The target is a DNA-binding transcriptional regulator of the MarR family, from Actinoplanes.

Target sequence: MTTAVVPTPAGNLLSSSEEQFFNLFLSAAAAVHRRVSTDLVHDHSITLSDYRALRNLDVATDRRMRLQALADASFLSRSRISRMVRTFERRGFVQRERAEDDGRGWYVRLTPAGQSWLTYFEHSYAQSVRRHALSALDPAAVRAVTAAAQLLA

Its site has two parts: a helical stretch crowded with arginines, and a mostly uncharged patch where a helix runs into a loop. The binder is a 71-residue minibinder that meets this site with its second and third helices.

Starting binder sequence: MKGLLARVLRALEEAKKQPNPAEYFNKVIDEIEREFDREMDSYSEEERRAYFAIKEFALEQLERLAAEAAA

Predicted complex (target, then binder):
Amino acid sequence: MTTAVVPTPAGNLLSSSEEQFFNLFLSAAAAVHRRVSTDLVHDHSITLSDYRALRNLDVATDRRMRLQALADASFLSRSRISRMVRTFERRGFVQRERAEDDGRGWYVRLTPAGQSWLTYFEHSYAQSVRRHALSALDPAAVRAVTAAAQLLA
Amino acid sequence: MKGLLARVLRALEEAKKQPNPAEYFNKVIDEIEREFDREMDSYSEEERRAYFAIKEFALEQLERLAAEAAA
């Protein structure tokens, strides 16, 4: 009979190494996000969240998504995504379409101008990610973090 | 760009006097965003960073006003 691994009563609390991992994982993700977003604001007057929302549209079927689906994929509230879409519309990057099948809600479609704009950003985005997230990591570390992130997703 | 935070804080105070505070404040944020979009190339890097930080603060306040209306 294999004895189940049951933590001791103190083991219900996080260990020092578990606490360190969790705190550093969150802190590193936040810092990288902030630094990349700062570069994009500097270079292109958009945030990383803006860029990622447009990327979600670009990879979607027919480059369009229901507004709520875009919010969910971008981890943003409905009000935040609606406001972001209005800005993208003003800039010509997206176009809203009324949903035909049930008459409720909206689709958001990435325009050709939005596609061109994403292509224009690809180099500076990659440079920023390399600078802030990858330059300090060897390939084995990148693979280990990727594997861990996949398990947590 | 100068005085944007003061403008946002004044608008927040005025919104609390309105029948629908969230709607009022939302319109103010919309105006600020449209102004930024028209003039963004004329702003320095420091000004652009300030704009996005102040906008994030304003959106947090808008969410609080909306939550109070729903209570």
């Amino acid at each position: 009979m294999t004895t189940a691994v049951v933590p001791t009563p103190a083991g219900n609390l996080l260990s020092s190494s578990e606490e360190q991992f969790f705190n550093l994982f969150l802190s590193a993700a936040a810092a990288v996000h902030r630094r990349v977003s700062t570069d994009l604001v500097h270079d292109h007057s958009i945030t990383l969240s803006d860029y990622r929302a447009l990327r979600n549209l670009d990879v979607a079927t027919d480059r369009r998504m229901r507004l709520q689906a875009l919010a969910d994929a971008s981890f943003l509230s409905r009000s935040r995504i609606s406001r972001m879409v209005r800005t993208f519309e003003r800039r010509g990057f997206v176009q809203r379409e009324r949903a035909e099948d049930d008459g409720r809600g909206w689709y958001v479609r990435l325009t050709p101008a939005g596609q061109s704009w994403l292509t224009y950003f690809e180099h500076s985005y990659a440079q920023s990610v390399r600078r802030h997230a990858l330059s300090a990591l060897d390939p084995a570390a990148v693979r280990a973090v990727t594997a861990a992130a996949q398990l947590l997703a | 760009m100068k005085g944007l935070l003061a403008r946002v804080l004044r608008a927040l105070e005025e919104a609390k006097k309105q029948p629908n505070p969230a709607e009022y404040f939302n319109k103010v944020i919309d105006e600020i965003e449209r102004e930024f979009d028209r003039e963004m190339d004329s702003y320095s890097e420091e000004e652009r960073r300030a704009y996005f930080a102040i906008k994030e603060f304003a959106l947090e306040q808008l969410e609080r006003l909306a939550a109070e209306a729903a209570a």

On the target, the arginine stretch comprises S79, R80, R83, R86, T87, R90 and R91, and the patch comprises T38, V41 and H42 with loop residues S45, I46 and T47. All structures and outcomes here are computed, and none has been confirmed by experiment.

Each variant is compared with the parent sequence, meaning the best design up to that point. Residues belong to the binder unless marked as the target's.

Q: How does D37G+L59F+E63R affect the modelled bound state?

A: It is greatly destabilised. In the parent, D37 forms salt bridges with target R90 and R91, L59 rests against target R80 and R83, and E63 pairs with target R80. The variant has no reliable placement. Removing two acids and adding a positive charge plausibly suits these arginines poorly.

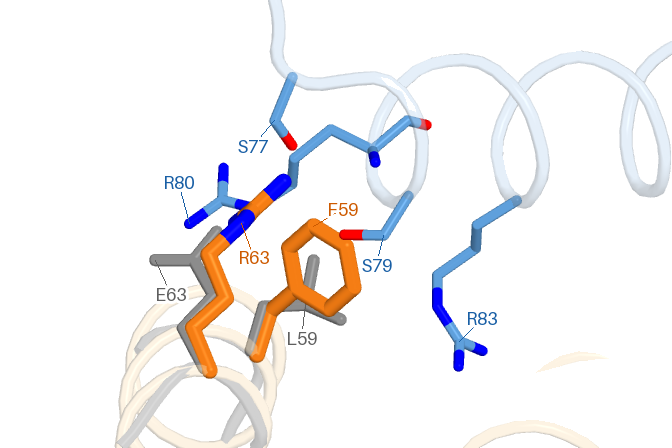
L59F and E63R are overlaid on the parent's pose near target R80 and R83, with old side chains gray, new ones orange and target residues blue. Throughout, dashed lines are the polar contacts of just the one model drawn; the description keeps to bonds found in a majority of the models.

Q: Is F36S+L59I+E63R predicted to bind better or worse than the parent sequence?

A: Far worse. F36 only grazes target S45 and R91, while L59 and E63 both meet target R80. No dependable pose emerges. Charge reversal at 63 is again a suspect, though never tested alone.

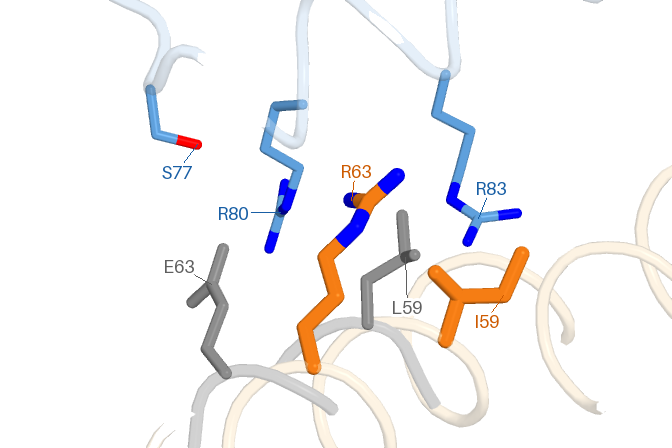
L59I and E63R are overlaid on the parent's pose beside target S77, R80 and R83.

Q: What happens to predicted affinity with D37H+M40A+E56W?

A: It falls sharply. The swaps remove the acids that pair with target R90 and R91 (D37) and target R80 (E56), and shorten M40, which lies against target S45 and R91. The new contacts are uncertain, but lost charge pairing and lost packing could both contribute.

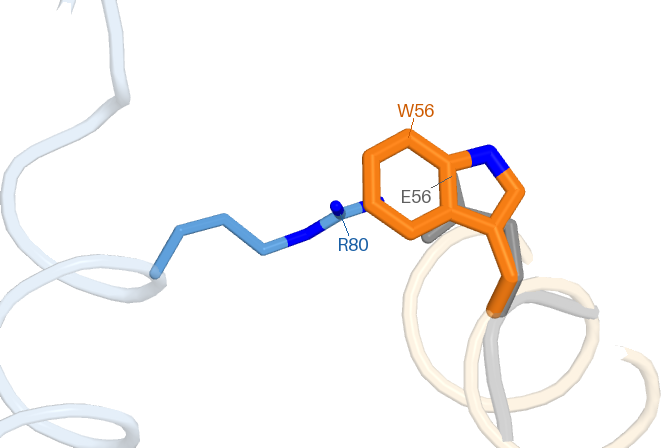
E56W is placed on the parent's pose beside target R80.

Q: What affinity change is expected for N26E+R34A+M40G?

A: A decrease. On the parent's second helix, N26 hydrogen-bonds to target R83 and R34 leans on target R90. The variant cannot be placed with confidence. Alanine and glycine offer little packing surface, and glycine tends to loosen helices, which may outweigh any benefit of an added acid.

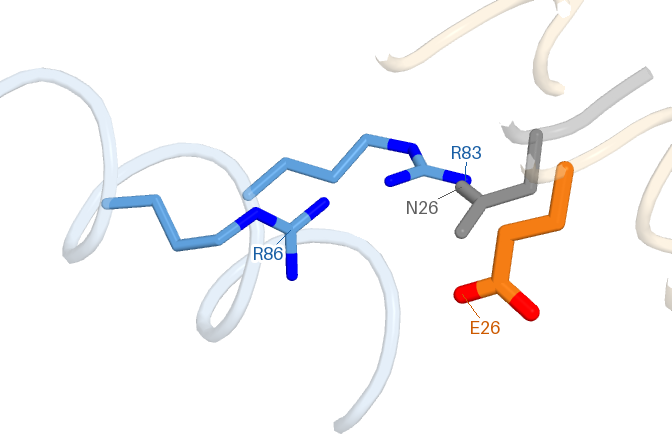
N26E is shown with target R83 and R86.

Q: After N26D+R34E+M40G, does predicted binding go up or down?

A: It goes down. The same positions, facing target R83, R90, S45 and R91, are changed, and again the pose is unresolved. Extra negative charge is apparently not enough, at least when the M40 side chain is also lost.

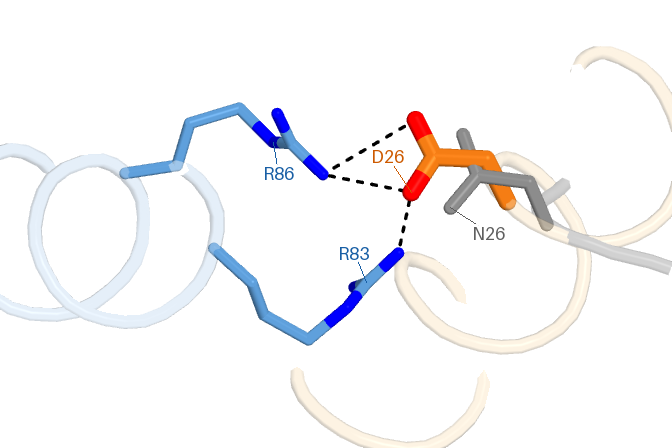
N26D is shown with target R83 and R86.

Q: What does N26E+E33W+L59Q do to the modelled bound state?

A: It destabilises it severely. All three original residues touch target R83: N26 by a hydrogen bond, E33 by a salt bridge and packing, and L59 by packing. No trustworthy pose remains, suggesting that this arginine's mixed polar and greasy surroundings matter.

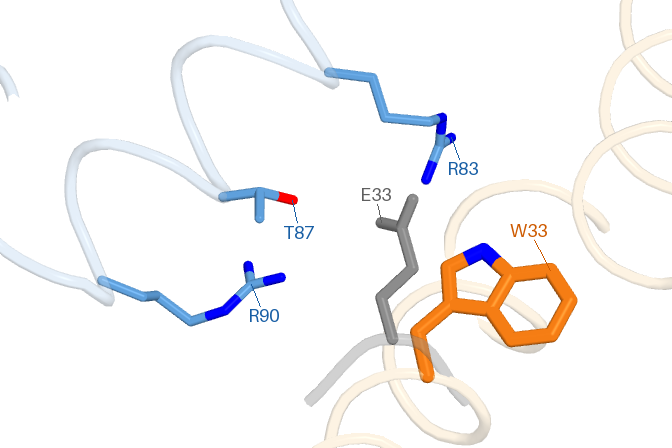
E33W is overlaid on the parent's pose near target R83, T87 and R90.

Q: Is E33D+E56Q a stronger or weaker predicted binder than the parent sequence?

A: Much weaker. E33 and E56 form salt bridges with target R83 and R80 respectively. Aspartate keeps the charge but shortens the reach, while glutamine keeps the reach but drops the charge. With no settled pose to inspect, one can only infer that reach, charge or both count here.

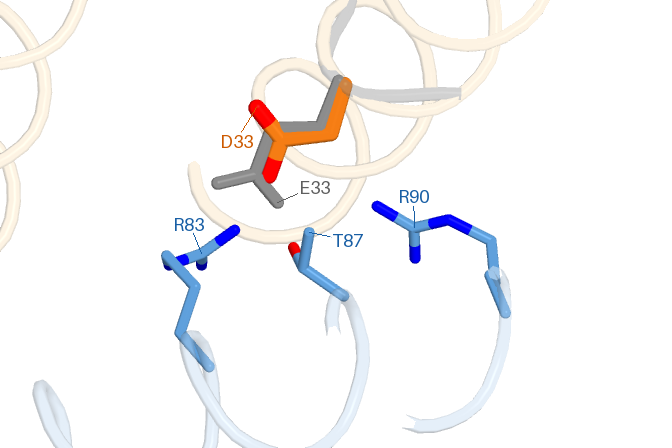
E33D is placed on the parent's pose near target R83, T87 and R90.

Q: How does predicted affinity respond to I29T+R34E+R48K?

A: It rises greatly, and this variant becomes the parent sequence. T29 hydrogen-bonds to target R83, where isoleucine only packed, and E34 still rests on target R90. R48 bonded to the backbone of target V41 and H42; K48 keeps the latter bond and turns packing against target S45 into a hydrogen bond.

Nearby, F25 and N26 gain packing against target R83 and N26 bonds to the backbone of target S79, while D30 loses its salt bridge to target R83. The added hydrogen bonds may explain the gain, but no single swap can claim it.

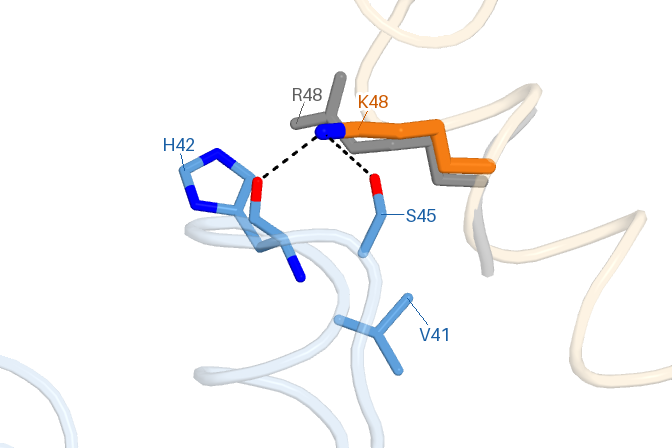
R48K is shown with target V41, H42 and S45.

Q: What is the expected affinity change for N26Q+D30E+F36H?

A: A large decrease. In the new parent, N26 bonds to target S79 and R83, D30 pairs with target R86 and R90, and F36 touches target S45. The variant's position is unclear. Two swaps add just one carbon each, so spacing may matter, although the more polar ring at 36 could also be responsible.

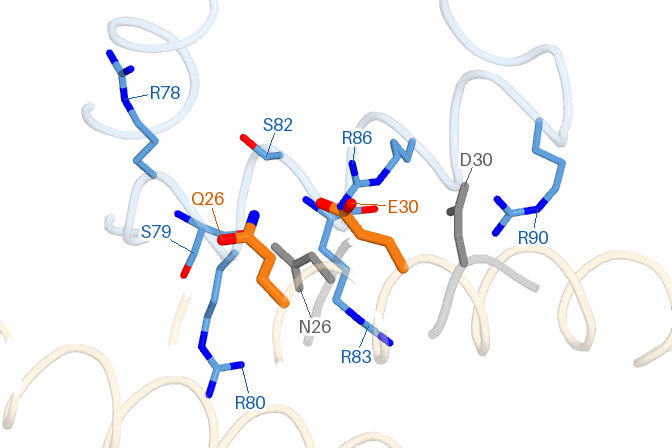
N26Q and D30E are overlaid on the parent's pose near target S79, R83, R86 and R90.

Q: With E33Y+E45K, which way does predicted binding move?

A: Far down. Tyrosine cannot reproduce the salt bridge from E33 to target R83, and lysine replaces a glutamate that hydrogen-bonds to target H42. No credible pose is available to separate these effects.

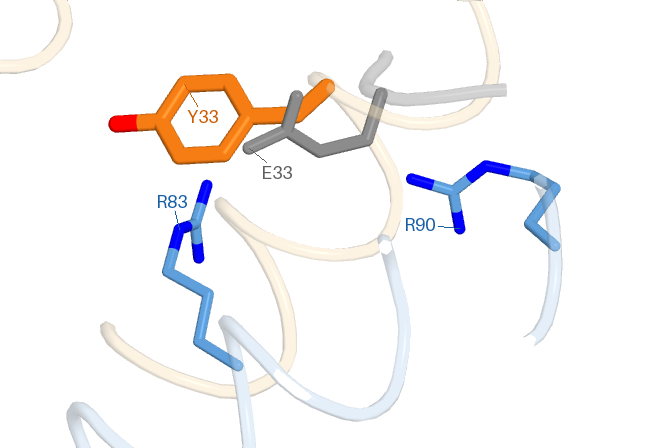
E33Y is placed on the parent's pose beside target R83 and R90.

Q: How would you describe the effect of E14K+M40G+E45P on the modelled bound state?

A: It is strongly destabilised. E14, on the first helix, has no lasting target contact, whereas M40 meets target R91 and E45 meets target H42. The variant finds no convincing placement. Glycine and proline may unsettle both contact helices as well as removing useful side chains.

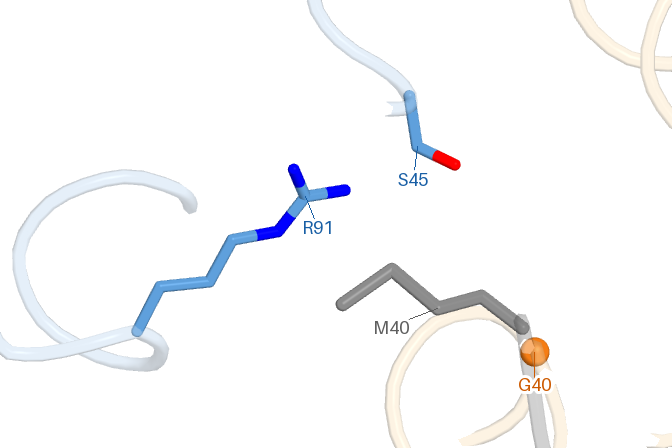
M40G is overlaid on the parent's pose beside target S45 and R91.

Q: Should N26Y+M40E+E63V be expected to bind better or worse than the parent sequence?

A: Far worse. A bulky ring replaces the small amide bonded to target S79 and R83, an acid replaces the methionine against target R91, and valine removes the charge paired with target R80. Any of these could hurt, and the new geometry is undetermined.

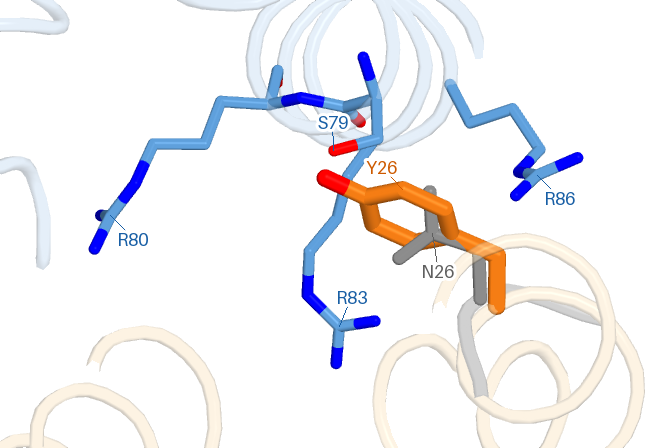
N26Y is placed on the parent's pose among target S79, R80, R83 and R86.

Q: What change in predicted affinity follows E34R+E45K?

A: It rises, and both swaps enter the parent sequence. The restored R34 lies against target R90, as glutamate did. K45 still touches target H42 but lacks the earlier hydrogen bond. These contacts do not explain the gain. E45K is tolerated in this company, which casts suspicion on the tyrosine in E33Y+E45K.

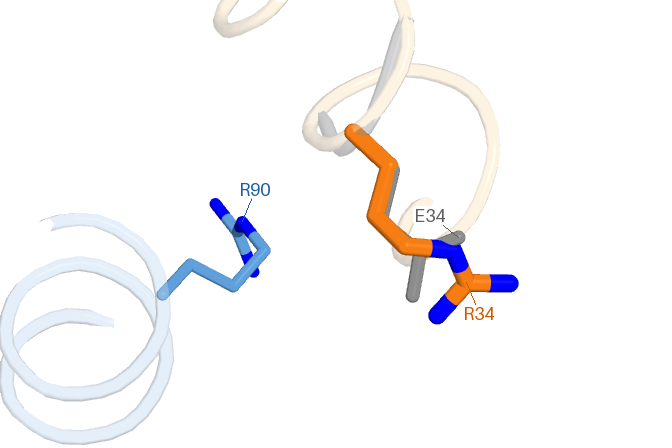
E34R is shown with target R90.

Q: What shift in affinity is expected from N26S+F52N+L59K?

A: A steep decrease. In the parent, N26 bonds to target S79 and R83, F52 covers target V41, S45 and T47, and L59 lies against target R80 and R83. The variant has no reliable pose. Serine may fall short, asparagine lacks the ring's broad surface, and lysine may repel the arginines.

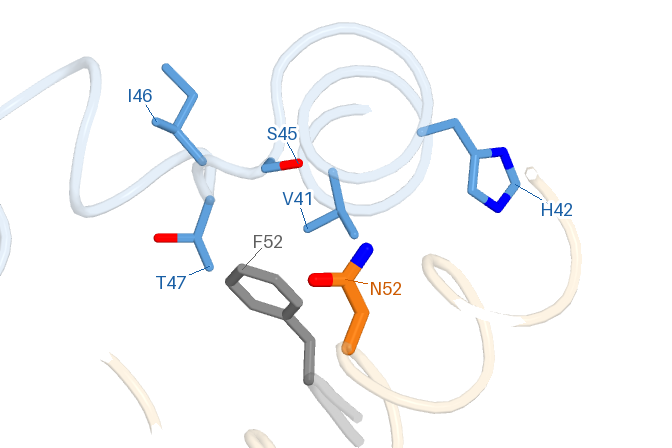
F52N is overlaid on the parent's pose near target V41, S45 and T47.

Q: Does predicted binding go up or down after T29I+R49E+E60I?

A: It goes up, and the parent sequence takes all three swaps. R49 only brushed target V41 and H42, whereas E49 sits against target T38 and H42 and hydrogen-bonds to the histidine. I29 trades the hydrogen bond to target R83 for packing, and position 60 remains marginal to target R80.

Elsewhere, D30 regains its salt bridge to target R83 and M40 its contact with target S45, while F25 leaves target R83 and N26 loses its bonds to target S79. Fuller coverage of the patch is a plausible cause, though the swaps are not separated.

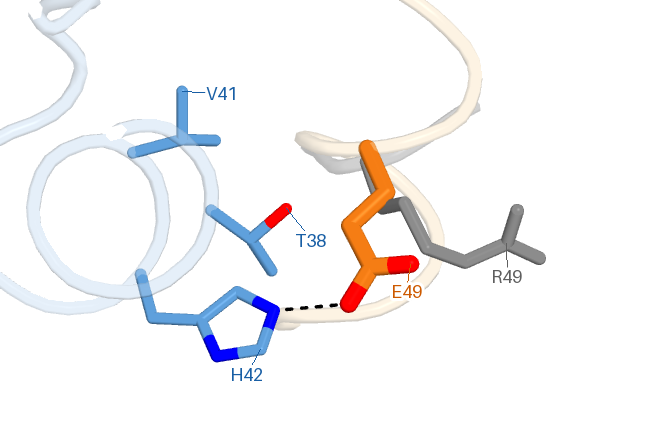
R49E is shown with target T38, V41 and H42.

Q: What impact does E33R+K45E+F52R have on the modelled bound state?

A: It is heavily destabilised. E33R puts a like charge where the salt bridge to target R83 was, and F52R puts a charge where the ring covered target V41, S45 and T47. K45E restores the starting residue beside target H42. The two arginines seem the likelier problem, but no firm pose supports that reading.

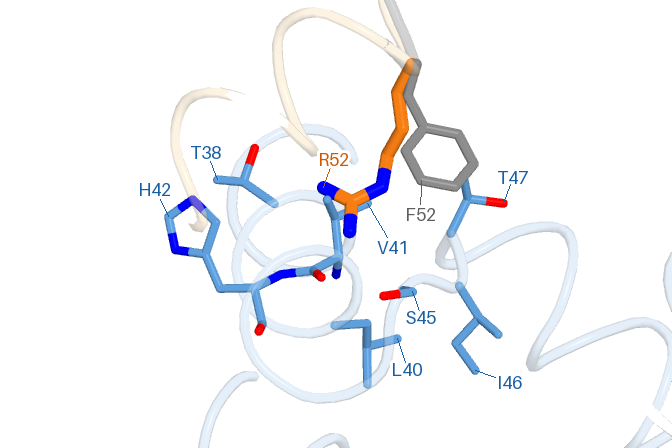
F52R is placed on the parent's pose near target V41, H42, S45 and T47.

Q: Is D37E+M40G+K45P predicted to bind more or less tightly than the parent sequence?

A: Much less tightly. D37 bridged target R90 and R91, but E37 keeps only the first salt bridge and merely rests against the second arginine. G40 loses the packing against target S45 and R91, while P45 still touches target H42. E33 gains a salt bridge to target R90, but the like charge of R34 also comes close to it. Lost contacts, repulsion and weakened helices may all contribute.

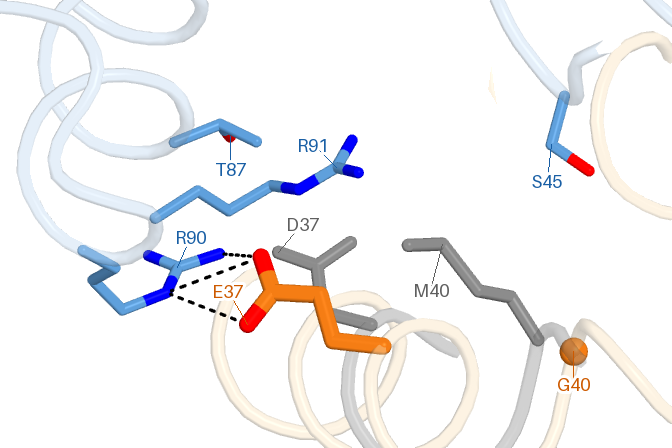
D37E and M40G are shown with target S45, T87, R90 and R91.

Q: How does predicted affinity change with I29Y+K45Q+F52I?

A: It falls a long way. In the parent, I29 meets target R83, K45 meets target H42, and F52 spans target V41, S45 and T47. The new contacts cannot be assigned reliably. Tyrosine may be too large at 29, and isoleucine, though hydrophobic, may not replace a flat ring at 52.

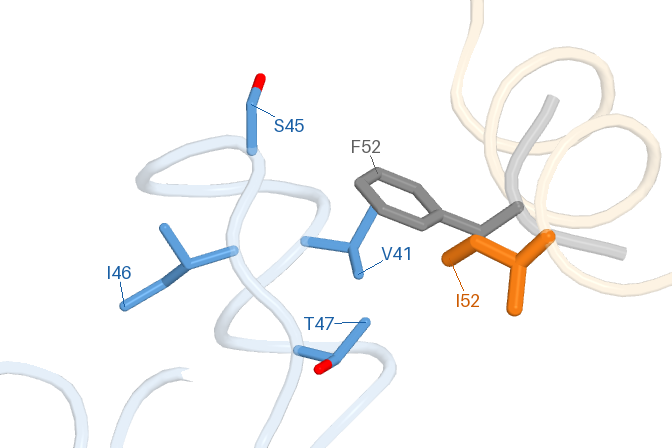
F52I is shown with target V41, S45, I46 and T47.

The best design overall is the parent sequence reached with T29I+R49E+E60I. Positions 29 and 34 have returned to their starting residues, so it differs from the start by E45K+R48K+R49E+E60I. It is predicted to bind far better than the start, with a confidently modelled interface.

Final binder sequence: MKGLLARVLRALEEAKKQPNPAEYFNKVIDEIEREFDREMDSYSKEEKEAYFAIKEFALIQLERLAAEAAA

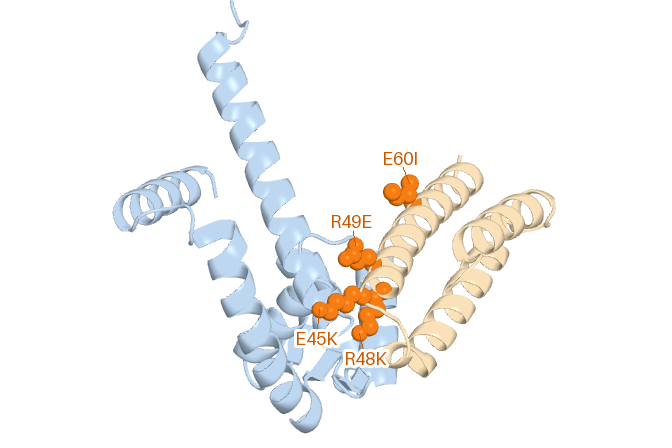
The final complex is shown with the target pale blue, the binder pale orange and the side chains that differ from the start as orange spheres.

Along the arginine stretch, the predictions favor well-placed acids: D30 for target R83 and R86, E33 for target R83, D37 for target R90 and R91, and E56 and E63 for target R80. They also favor surrounding target R83 with a small amide at 26, isoleucine or threonine at 29, and leucine at 59. Placement seems to matter more than net charge, since both arginine and glutamate at 34 appear in improved variants.

At the patch, they favor an aromatic F52 over target V41, S45 and T47, methionine at 40 against target S45 and R91, and polar partners for target S45 and H42, supplied by K48 and E49 with K45 packing alongside.

Every variant combines swaps, so these preferences are inferences. On that evidence, the predictions argue against removing, reversing or resizing the acids that form salt bridges, putting bulky rings around target R83, replacing F52 or L59, and introducing glycine or proline into the contact helices.